# Reading a Nanobody Interface on a *Gordonia* Dioxygenase-Domain Protein, One Mutation at a Time

An aspartate sits on a helix of this target, surrounded by mostly greasy neighbors, and a binder that covers the helix must satisfy its negative charge. The target is an extradiol ring-cleavage dioxygenase class III enzyme subunit B domain-containing protein from *Gordonia*. The binder is a nanobody. Both the structures and the binding effects described here were computed by a structure prediction model; none was measured in a laboratory.

Target sequence: MLAQIAVIPSAPLLVPELAGPAATDTEPVRAAVLAAGNRLAQASGQWIAVGVGTGDHCAVSGDFGAYGVPVPIRLPHPSESTAPPPLSMLLAGWLAGQSRPQPSSVSPVIVDPETTPAAAGALGADLAAITASAEQNIGLLVVADGATALSPAAPGGGERASAWALQRRIDAAVAAVDPDGLSRLPVDECATEGVETRAAWQVLAGVLSSLPPMTSRVGYAAAPFGVGYTVATLQPVGTP

Starting nanobody sequence: EVQLVESGGGLVQAGGSLRLSCVASGINANLDFAAWYRQPPGNERDWVATILFDIPVYADSVKGRFTVSRDNAKNTLYLQMNSLEPEDTATYYCWDRFRNIWGQGTLVTVSS

Predicted structure:
């Protein structure tokens, strides 16, 4: 069965080595992410990770060298690919390595950023149908960011009310377990407000709309660096 | 660029067994999310089994008789078919869900 969902940001600053010693406010979002990873690991040793990226396969290992420090990660899954993991899968591998117990598999589902809402929803529905029918417990990790321009220091003229409006829609949908709220995120508005992981949100929408009722626990929802970061766990009703 | 080729079909008596293969060729030809479908003569394609990484799911009509599996080193998807019945007579197709590509099919005929 699909026993646990976790939602984390697609942000390199989650990795302590990449945040630098002067980073402010990375500790609260990192703590929430690590707690979500541990909850996912307690529910299942078999993870499916969903995130935006180019390509449809990746290697079972990689590192964060492109982001400044070659922090190694493992992404244990049946693959012969040599393609470097995209950022979303590097973060999935990093979180898996930080989680206790460590999952024995983390299977990457890489979603093209230009995937349509309907195609993303269909992929989510297919993932839900298969994982719900599995005899073993499966964990789903969704790696996704919110809107940009959420602080006065944000590039391109700083904070925008339209960016906050979009961020509040994302956070409300996650908190309420509202798949329609995620599936209806407009492609052009997401592009304008910097929700580059829109397709991953819409895969999550397809998953949620295809499952029995779930509850949401929001561990973090803020924009300390001008980007909306949401950390949540979603689980079947009646899960402790 | 990725192409799927099914094989292993043939004529078999009821109660017999066959193993179908689907070989994927091309760069990065992994079959991470793939399925078997079958088309009985004069009918539509019916879903048989799906595999998502290591997670198999089966149609009710084949549960306990058919097993889907993968060999990533050979880029091959298998369908082991046991206790075959005449109703299993069909052309069997391999489908790659991620790439949305189909093989040409392999014919299975189960005689009484």
């Amino acid at each position: 069965m699909l026993a646990q969902i976790a939602v984390i940001p697609s942000a390199p600053l989650l990795v302590p080595e990449l945040a630098g010693p002067a980073a402010t406010d990375t500790e609260p979002v990192r703590a929430a992410v690590l707690a979500a990873g541990n909850r996912l690991a307690q529910a299942s040793g078999q993870w499916i990770a969903v995130g935006v990226g180019t390509g449809d396969h990746c290697a079972v290992s990689g590192d964060f060298g492109a982001y400044g420090v070659p922090v190694p990660i493992r992404l244990p899954h049946p693959s012969e690919s040599t393609a470097p993991p995209p950022l979303s899968m590097l973060l999935a591998g990093w979180l898996a390595g930080q989680s206790r117990p460590q999952p024995s598999s983390v299977s990457p589902v890489i979603v093209d950023p230009e995937t349509t809402p309907a195609a993303a929803g269909a992929l989510g529905a297919d993932l839900a149908a298969i994982t719900a029918s599995a005899e073993q417990n499966i964990g789903l990790l969704v790696v996704a960011d919110g809107a940009t321009a959420l602080s006065p220091a944000a590039p391109g003229g700083g904070e925008r009310a339209s960016a906050w409006a979009l961020q509040r829609r994302i956070d409300a949908a996650v908190a309420a377990v509202d798949p329609d709220g995620l599936s209806r995120l407009p492609v052009d508005e997401c592009a304008t407000e910097g929700v580059e992981t829109r397709a991953a949100w819409q895969v999550l929408a397809g998953v949620l709309s295809s499952l029995p009722p779930m509850t949401s626990r929001v561990g973090y929802a803020a924009a300390p660096f001008g980007v909306g970061y949401t950390v949540a766990t979603l689980q079947p009703v009646g899960t402790p | 660029e990725v192409q799927l080729v099914e094989s292993g079909g043939g004529l078999v008596q009821a109660g017999g067994s066959l193993r179908l293969s689907c070989v994927a060729s091309g760069i990065n030809a992994n079959l991470d999310f793939a399925a078997w479908y079958r088309q009985p003569p004069g009918n539509e394609r019916d879903w048989v089994a799906t595999i998502l990484f290591d997670i198999p799911v089966y149609a009710d009509s084949v549960k306990g008789r058919f097993t889907v599996s993968r060999d990533n080193a050979k880029n091959t998807l298998y369908l082991q078919m046991n206790s075959l019945e005449p109703e299993d007579t069909a052309t069997y197709y391999c489908w790659d869900r991620f790439r949305n590509i189909w093989g040409q099919g392999t014919l299975v005929t189960v005689s009484s």

Residues are numbered sequentially along each chain, so the nanobody numbers do not follow an antibody scheme.

The aspartate is target Asp126, and in the starting model binder Arg97 (CDR3) formed a salt bridge with it. Around it, binder Phe33 (CDR1) and Thr50, Leu52, Ile55 and Val57 (CDR2) packed on a greasy patch centered on target Ile130. Binder Phe53 (CDR2) lay on a strand at target Ser107 and Pro108. Nearer the target's loops, binder Asn30, Asp32 and Arg99 gathered around His57.

Each design below changed the running best, and was compared with it.

## 1. F53L

Binder Phe53, in CDR2, packed its ring on target Ser107 and Pro108. This mutation replaced it with leucine, which is still greasy but smaller and not aromatic.

With F53L in place, the binder appeared to underperform the running best by a wide margin, so Phe53 stayed. The model could not settle on a reliable placement for the variant. Losing the flat ring is a plausible reason.

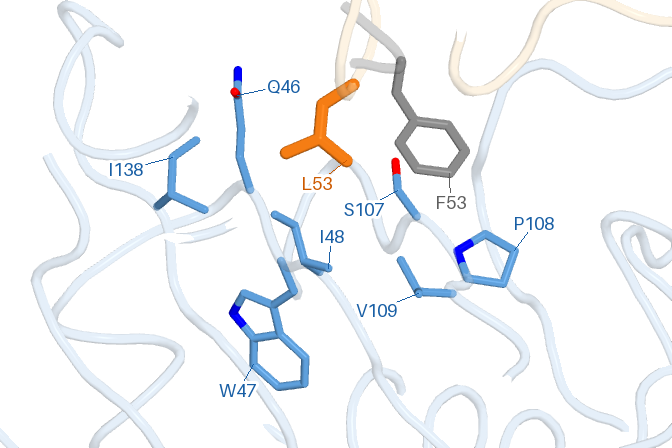
F53L close-up, with the old side chain in gray, the new one in orange and target residues, including Ser107 and Pro108, in blue. These views use one predicted model apiece and draw its polar contacts as dashes; some don't hold up in repeat predictions, and the text doesn't count them.

## 2. F53H

The same Phe53, resting on target Ser107 and Pro108, was changed to histidine, a smaller and more polar ring.

Predicted binding after F53H was weaker, and the mutation was dropped. His53 kept both contacts, added Pro78 and hydrogen-bonded to the backbone of Pro108. Elsewhere, however, binder Asp32 lost its hydrogen bond and packing at target His57, and Arg99 lost its hydrogen bond there. Those losses may have outweighed the local gains.

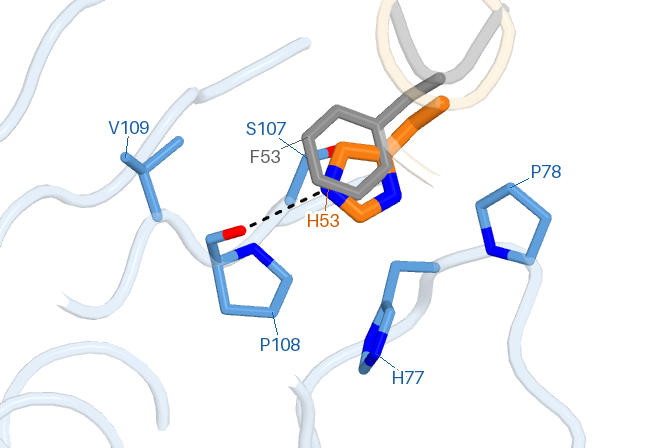
F53H close-up, with target Pro78, Ser107 and Pro108 among the residues drawn.

## 3. F53Y

Here Phe53 became tyrosine, which keeps the aromatic ring over target Ser107 and Pro108 and adds a hydroxyl.

It would seem that F53Y left affinity for the target higher, and Tyr53 was carried forward. The new side chain held the old contacts, reached His77 and Pro78, and hydrogen-bonded to the backbone of Pro108. A larger ring with a polar tip probably suits this mixed surface.

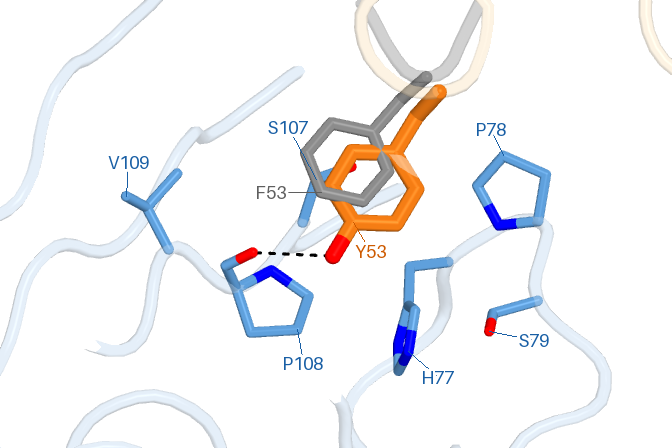
F53Y close-up, with target His77, Pro78, Ser107 and Pro108 among the residues drawn.

## 4. Y53N

Tyr53 now packed on target His77, Pro78, Ser107 and Pro108, with a hydrogen bond to the backbone of Pro108. The mutation put a short, polar asparagine there.

With Y53N in place, the binder was predicted to fall far short of the running best, and Tyr53 was kept. Asn53 touched only Pro78 and Ser107, though it hydrogen-bonded to the latter. Binder Ile55 also lost its packing on target Ile130 and Ala134. Asparagine is likely too small and polar to replace the ring.

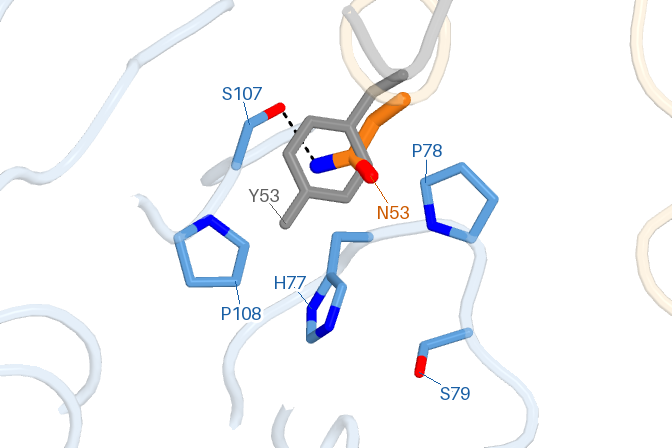
Y53N close-up, with target His77, Pro78, Ser107 and Pro108 among the residues drawn.

## 5. Y53V + F98L

Two aromatics were replaced together: Tyr53, with the contacts just described, and Phe98 in CDR3, which packed on target His57 and Val109.

Predicted binding after Y53V + F98L was much weaker, and neither mutation was kept. Val53 held only Pro78 and Ser107, while Leu98 merely grazed Asp56. Binder Asp32 also let go of target His57. Smaller, non-aromatic side chains probably cover less surface, but the pair cannot show which change cost more.

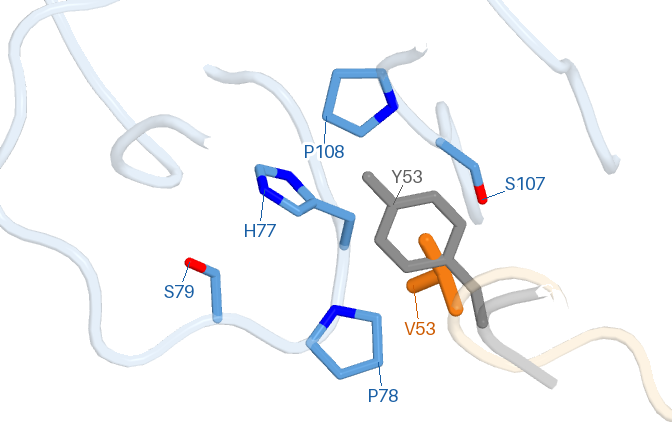
Y53V close-up, with target His77, Pro78, Ser107 and Pro108 among the residues drawn.

## 6. D32Y

Binder Asp32, in CDR1, hydrogen-bonded to target His57 and packed on it. Tyrosine replaced this small acid with a bulky, uncharged ring.

It would seem that D32Y left affinity about where it was, and the running best kept Asp32. Tyr32 packed on target Asp56 instead. Binder Asn30 and Arg99 lost their hydrogen bonds to His57, and Arg70 lost one to the backbone of Pro78. The new ring's packing may have offset these losses.

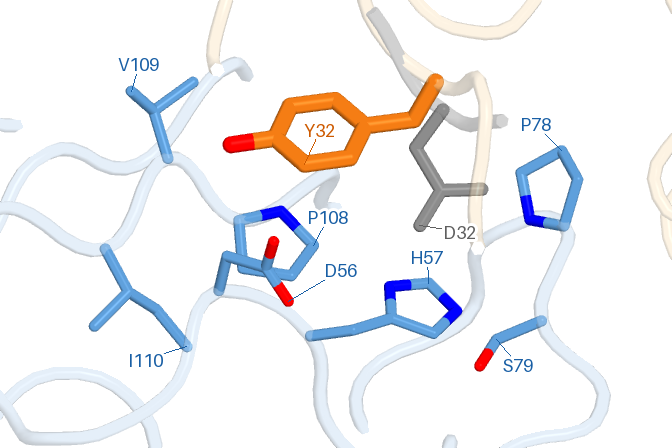
D32Y close-up, with target Asp56, His57 and Ser79 among the residues drawn.

## 7. F98E

Phe98 again, packed on target His57 and Val109, was changed to glutamate, exchanging a greasy ring for a negative charge.

With F98E in place, the binder appeared to underperform the running best, so Phe98 remained. Glu98 made only slight contact with target Asp56, and binder Arg70 lost its hydrogen bond to the backbone of Pro78. An acid is probably a poor substitute for aromatic packing here.

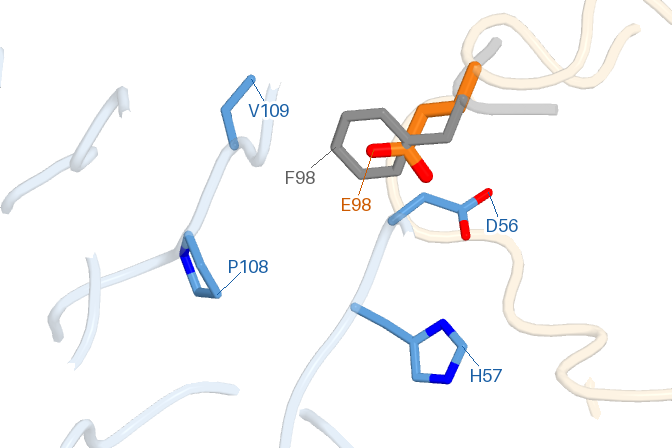
F98E close-up, with target Asp56, His57, Pro108 and Val109 drawn.

## 8. F33W + D54A

By this stage, CDR1 Phe33 only brushed target Leu123, Asp126 and Leu127, while CDR2 Asp54 packed on Pro78. The design enlarged the first to tryptophan and trimmed the second to alanine.

Predicted binding after F33W + D54A was stronger, and both mutations were carried forward. Trp33 packed on Val109, Leu123, Asp126, Leu127 and Ile130, while Ala54 hardly met Pro78. The broader ring is a reasonable explanation, but the two changes were never separated.

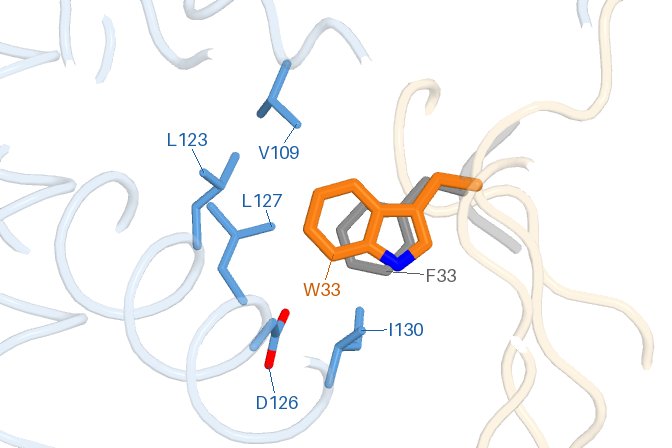
F33W close-up, with target Val109, Leu123, Asp126, Leu127 and Ile130 drawn.

## 9. P56K

Binder Pro56, in CDR2, had no steady contact with the target. Lysine gave this position a long, positively charged side chain.

It would seem that P56K left affinity for the target higher, and Lys56 joined the running best. Yet Lys56 made no steady target contact either. Nearby, Thr50 gained packing on Ile130 and Val57 on Ala134, while Ile55 lost Ile130. These mixed shifts do not clearly explain the gain.

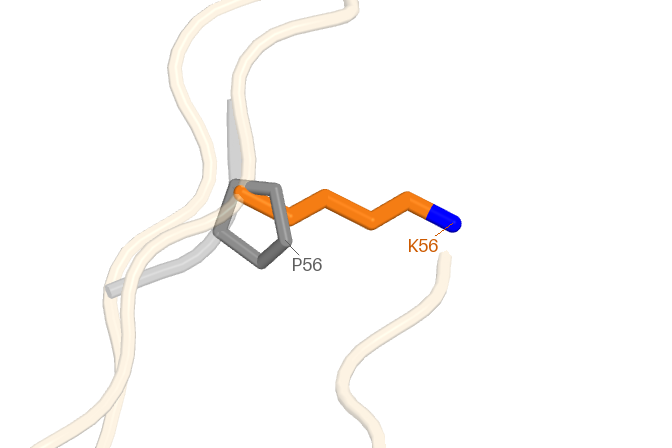
P56K close-up, where no target residue is near enough to be drawn.

## 10. W33Y

Trp33 packed on target Leu123, Asp126, Leu127 and Ile130. Tyrosine is a smaller aromatic with a hydroxyl.

With W33Y in place, the binder was expected to roughly match the running best, which kept Trp33. Tyr33 still packed on Leu127 and Ile130 but gave up Leu123 and Asp126. Perhaps an aromatic on those two greasy residues supplies most of what is needed.

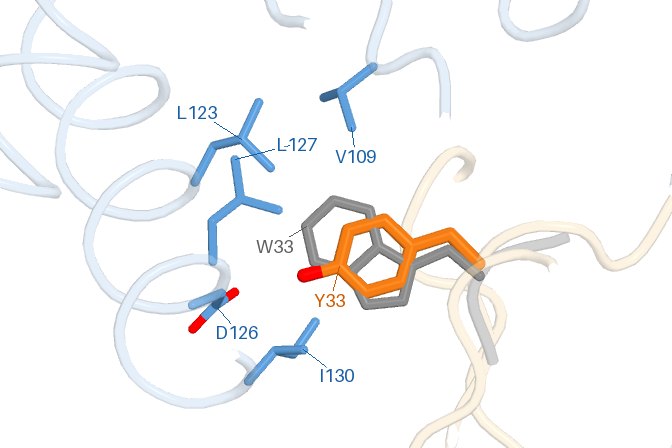
W33Y close-up, with target Leu123, Asp126, Leu127 and Ile130 among the residues drawn.

## 11. Y53F

This mutation returned position 53 to phenylalanine, removing the hydroxyl from a tyrosine that packed on His77, Pro78, Ser107 and Pro108 and hydrogen-bonded to the backbone of Pro108.

Predicted binding after Y53F was about the same, and Tyr53 stayed. Phe53 kept all the packing but lost the hydrogen bond; binder Asp32 also lost one to target Ser79. In this later background, the ring seems to matter more than the hydroxyl.

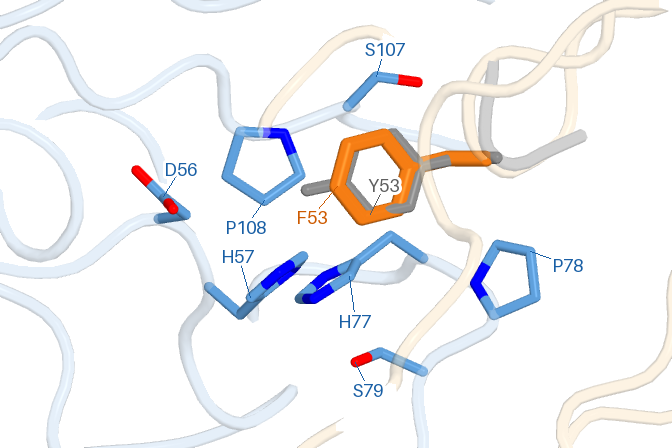
Y53F close-up, with target His77, Pro78, Ser107 and Pro108 among the residues drawn.

## 12. W33F + V57T

Trp33 kept its place on target Leu123, Asp126, Leu127 and Ile130, and CDR2 Val57 packed on Ile130, Ser133 and Ala134. The design changed them to phenylalanine and threonine.

It would seem that W33F + V57T left affinity lower, and neither was adopted. Phe33 retained only Leu127 and Ile130, and Thr57 lost Ala134. Reduced greasy contact may be responsible, though the shares of the two mutations remain unknown.

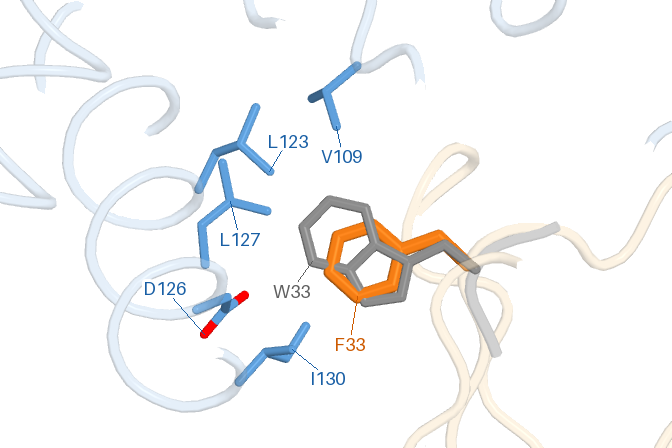
W33F close-up, with target Leu123, Asp126, Leu127 and Ile130 among the residues drawn.

## 13. R99T

Binder Arg99, in CDR3, hydrogen-bonded to target His57. Threonine is much shorter and uncharged.

With R99T in place, the binder appeared to match the running best, which nonetheless kept Arg99. Thr99 had no steady target contact, Asp32 lost its hydrogen bond to Ser79, and Arg97 lost its packing on Leu123. The arginine's hydrogen bond may therefore add little.

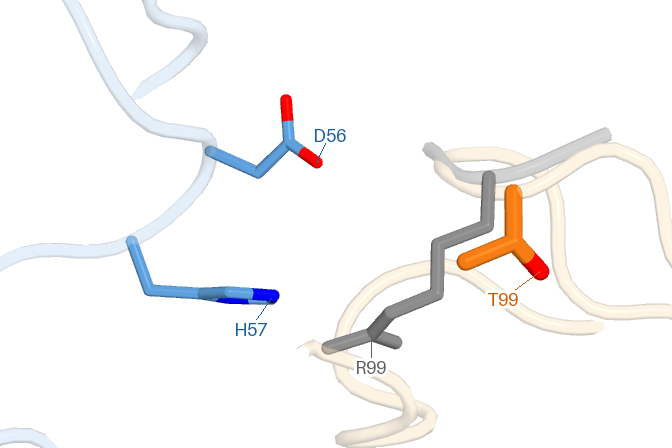
R99T close-up, with target Asp56 and His57 drawn.

## 14. D32M + L52P

Asp32 hydrogen-bonded to target His57 and Ser79, and Leu52 in CDR2 packed on Ile48 and Ile130. The design made them methionine and proline.

Predicted binding after D32M + L52P was much weaker, and both were rejected. The variant had no trustworthy placement, so its contacts cannot be read. Proline's rigidity may have disturbed the loop, but the pair leaves this unresolved.

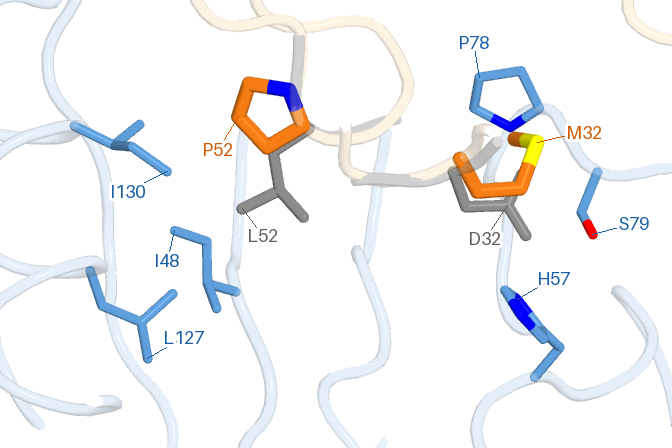
D32M + L52P close-up, laid onto the earlier design's pose, with target Ile48, His57, Ser79 and Ile130 among the residues drawn.

## 15. L52I

Leu52, packed on target Ile48 and Ile130, was changed alone to isoleucine, equally greasy but differently branched.

It would seem that L52I left affinity lower, so Leu52 was retained. Ile52 held Ile130 but lost Ile48, and binder Arg70 lost its hydrogen bond to the backbone of Pro78. The changed shape probably fits this pocket less well.

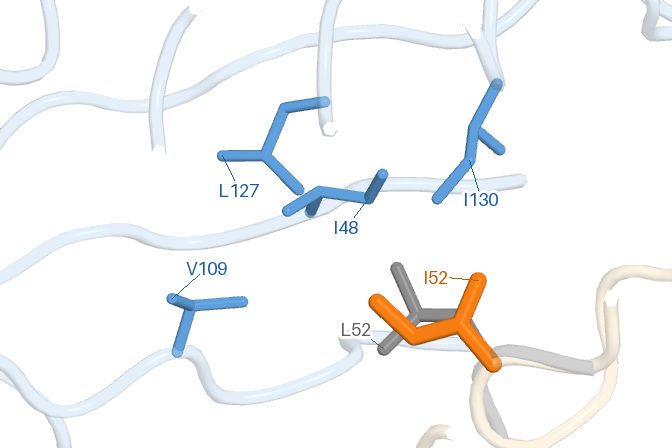
L52I close-up, with target Ile48, Val109, Leu127 and Ile130 drawn.

## The final design

The overall best was the design reached with P56K. It carried F33W, F53Y, D54A and P56K, and was predicted to bind far better than the start.

Final nanobody sequence: EVQLVESGGGLVQAGGSLRLSCVASGINANLDWAAWYRQPPGNERDWVATILYAIKVYADSVKGRFTVSRDNAKNTLYLQMNSLEPEDTATYYCWDRFRNIWGQGTLVTVSS

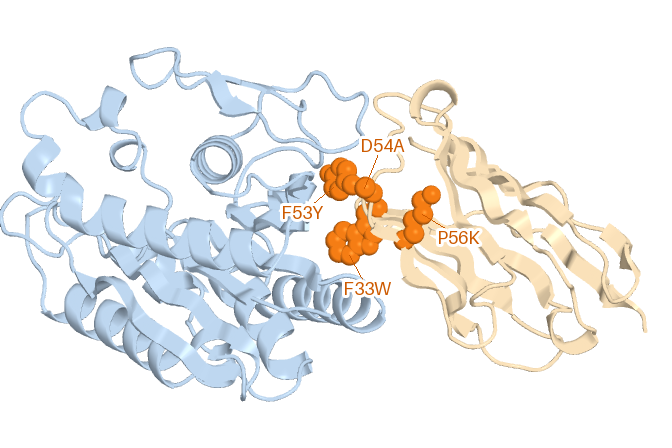
The whole final complex, with the target in pale blue, the binder in pale orange and the changed side chains as orange spheres.

## What this target wants from a binder

The predictions favor an aromatic at binder position 53, over target Pro78, Ser107 and Pro108. Tyrosine or phenylalanine served well there, histidine less so, and leucine and asparagine poorly. Valine also failed, but only alongside F98L.

Position 33 favors a broad aromatic against the helix residues Leu127 and Ile130. Tryptophan and tyrosine came out level, while the case against phenylalanine is tied to V57T. Position 52 favors leucine, which reaches both Ile48 and Ile130. At position 98, phenylalanine is favored over glutamate near Asp56 and His57.

Positions 32 and 99 look more tolerant: D32Y and R99T changed little, despite lost hydrogen bonds to His57. Lysine at 56 is favored for reasons the contacts do not reveal, and alanine at 54 was tested only with F33W. Arg97's salt bridge with Asp126 persisted in the final model and fits the charges, but it was never tested by mutation.

What the predictions advise against is shrinking the aromatic at 53, placing an acid at 98, or assuming that one greasy side chain can replace another.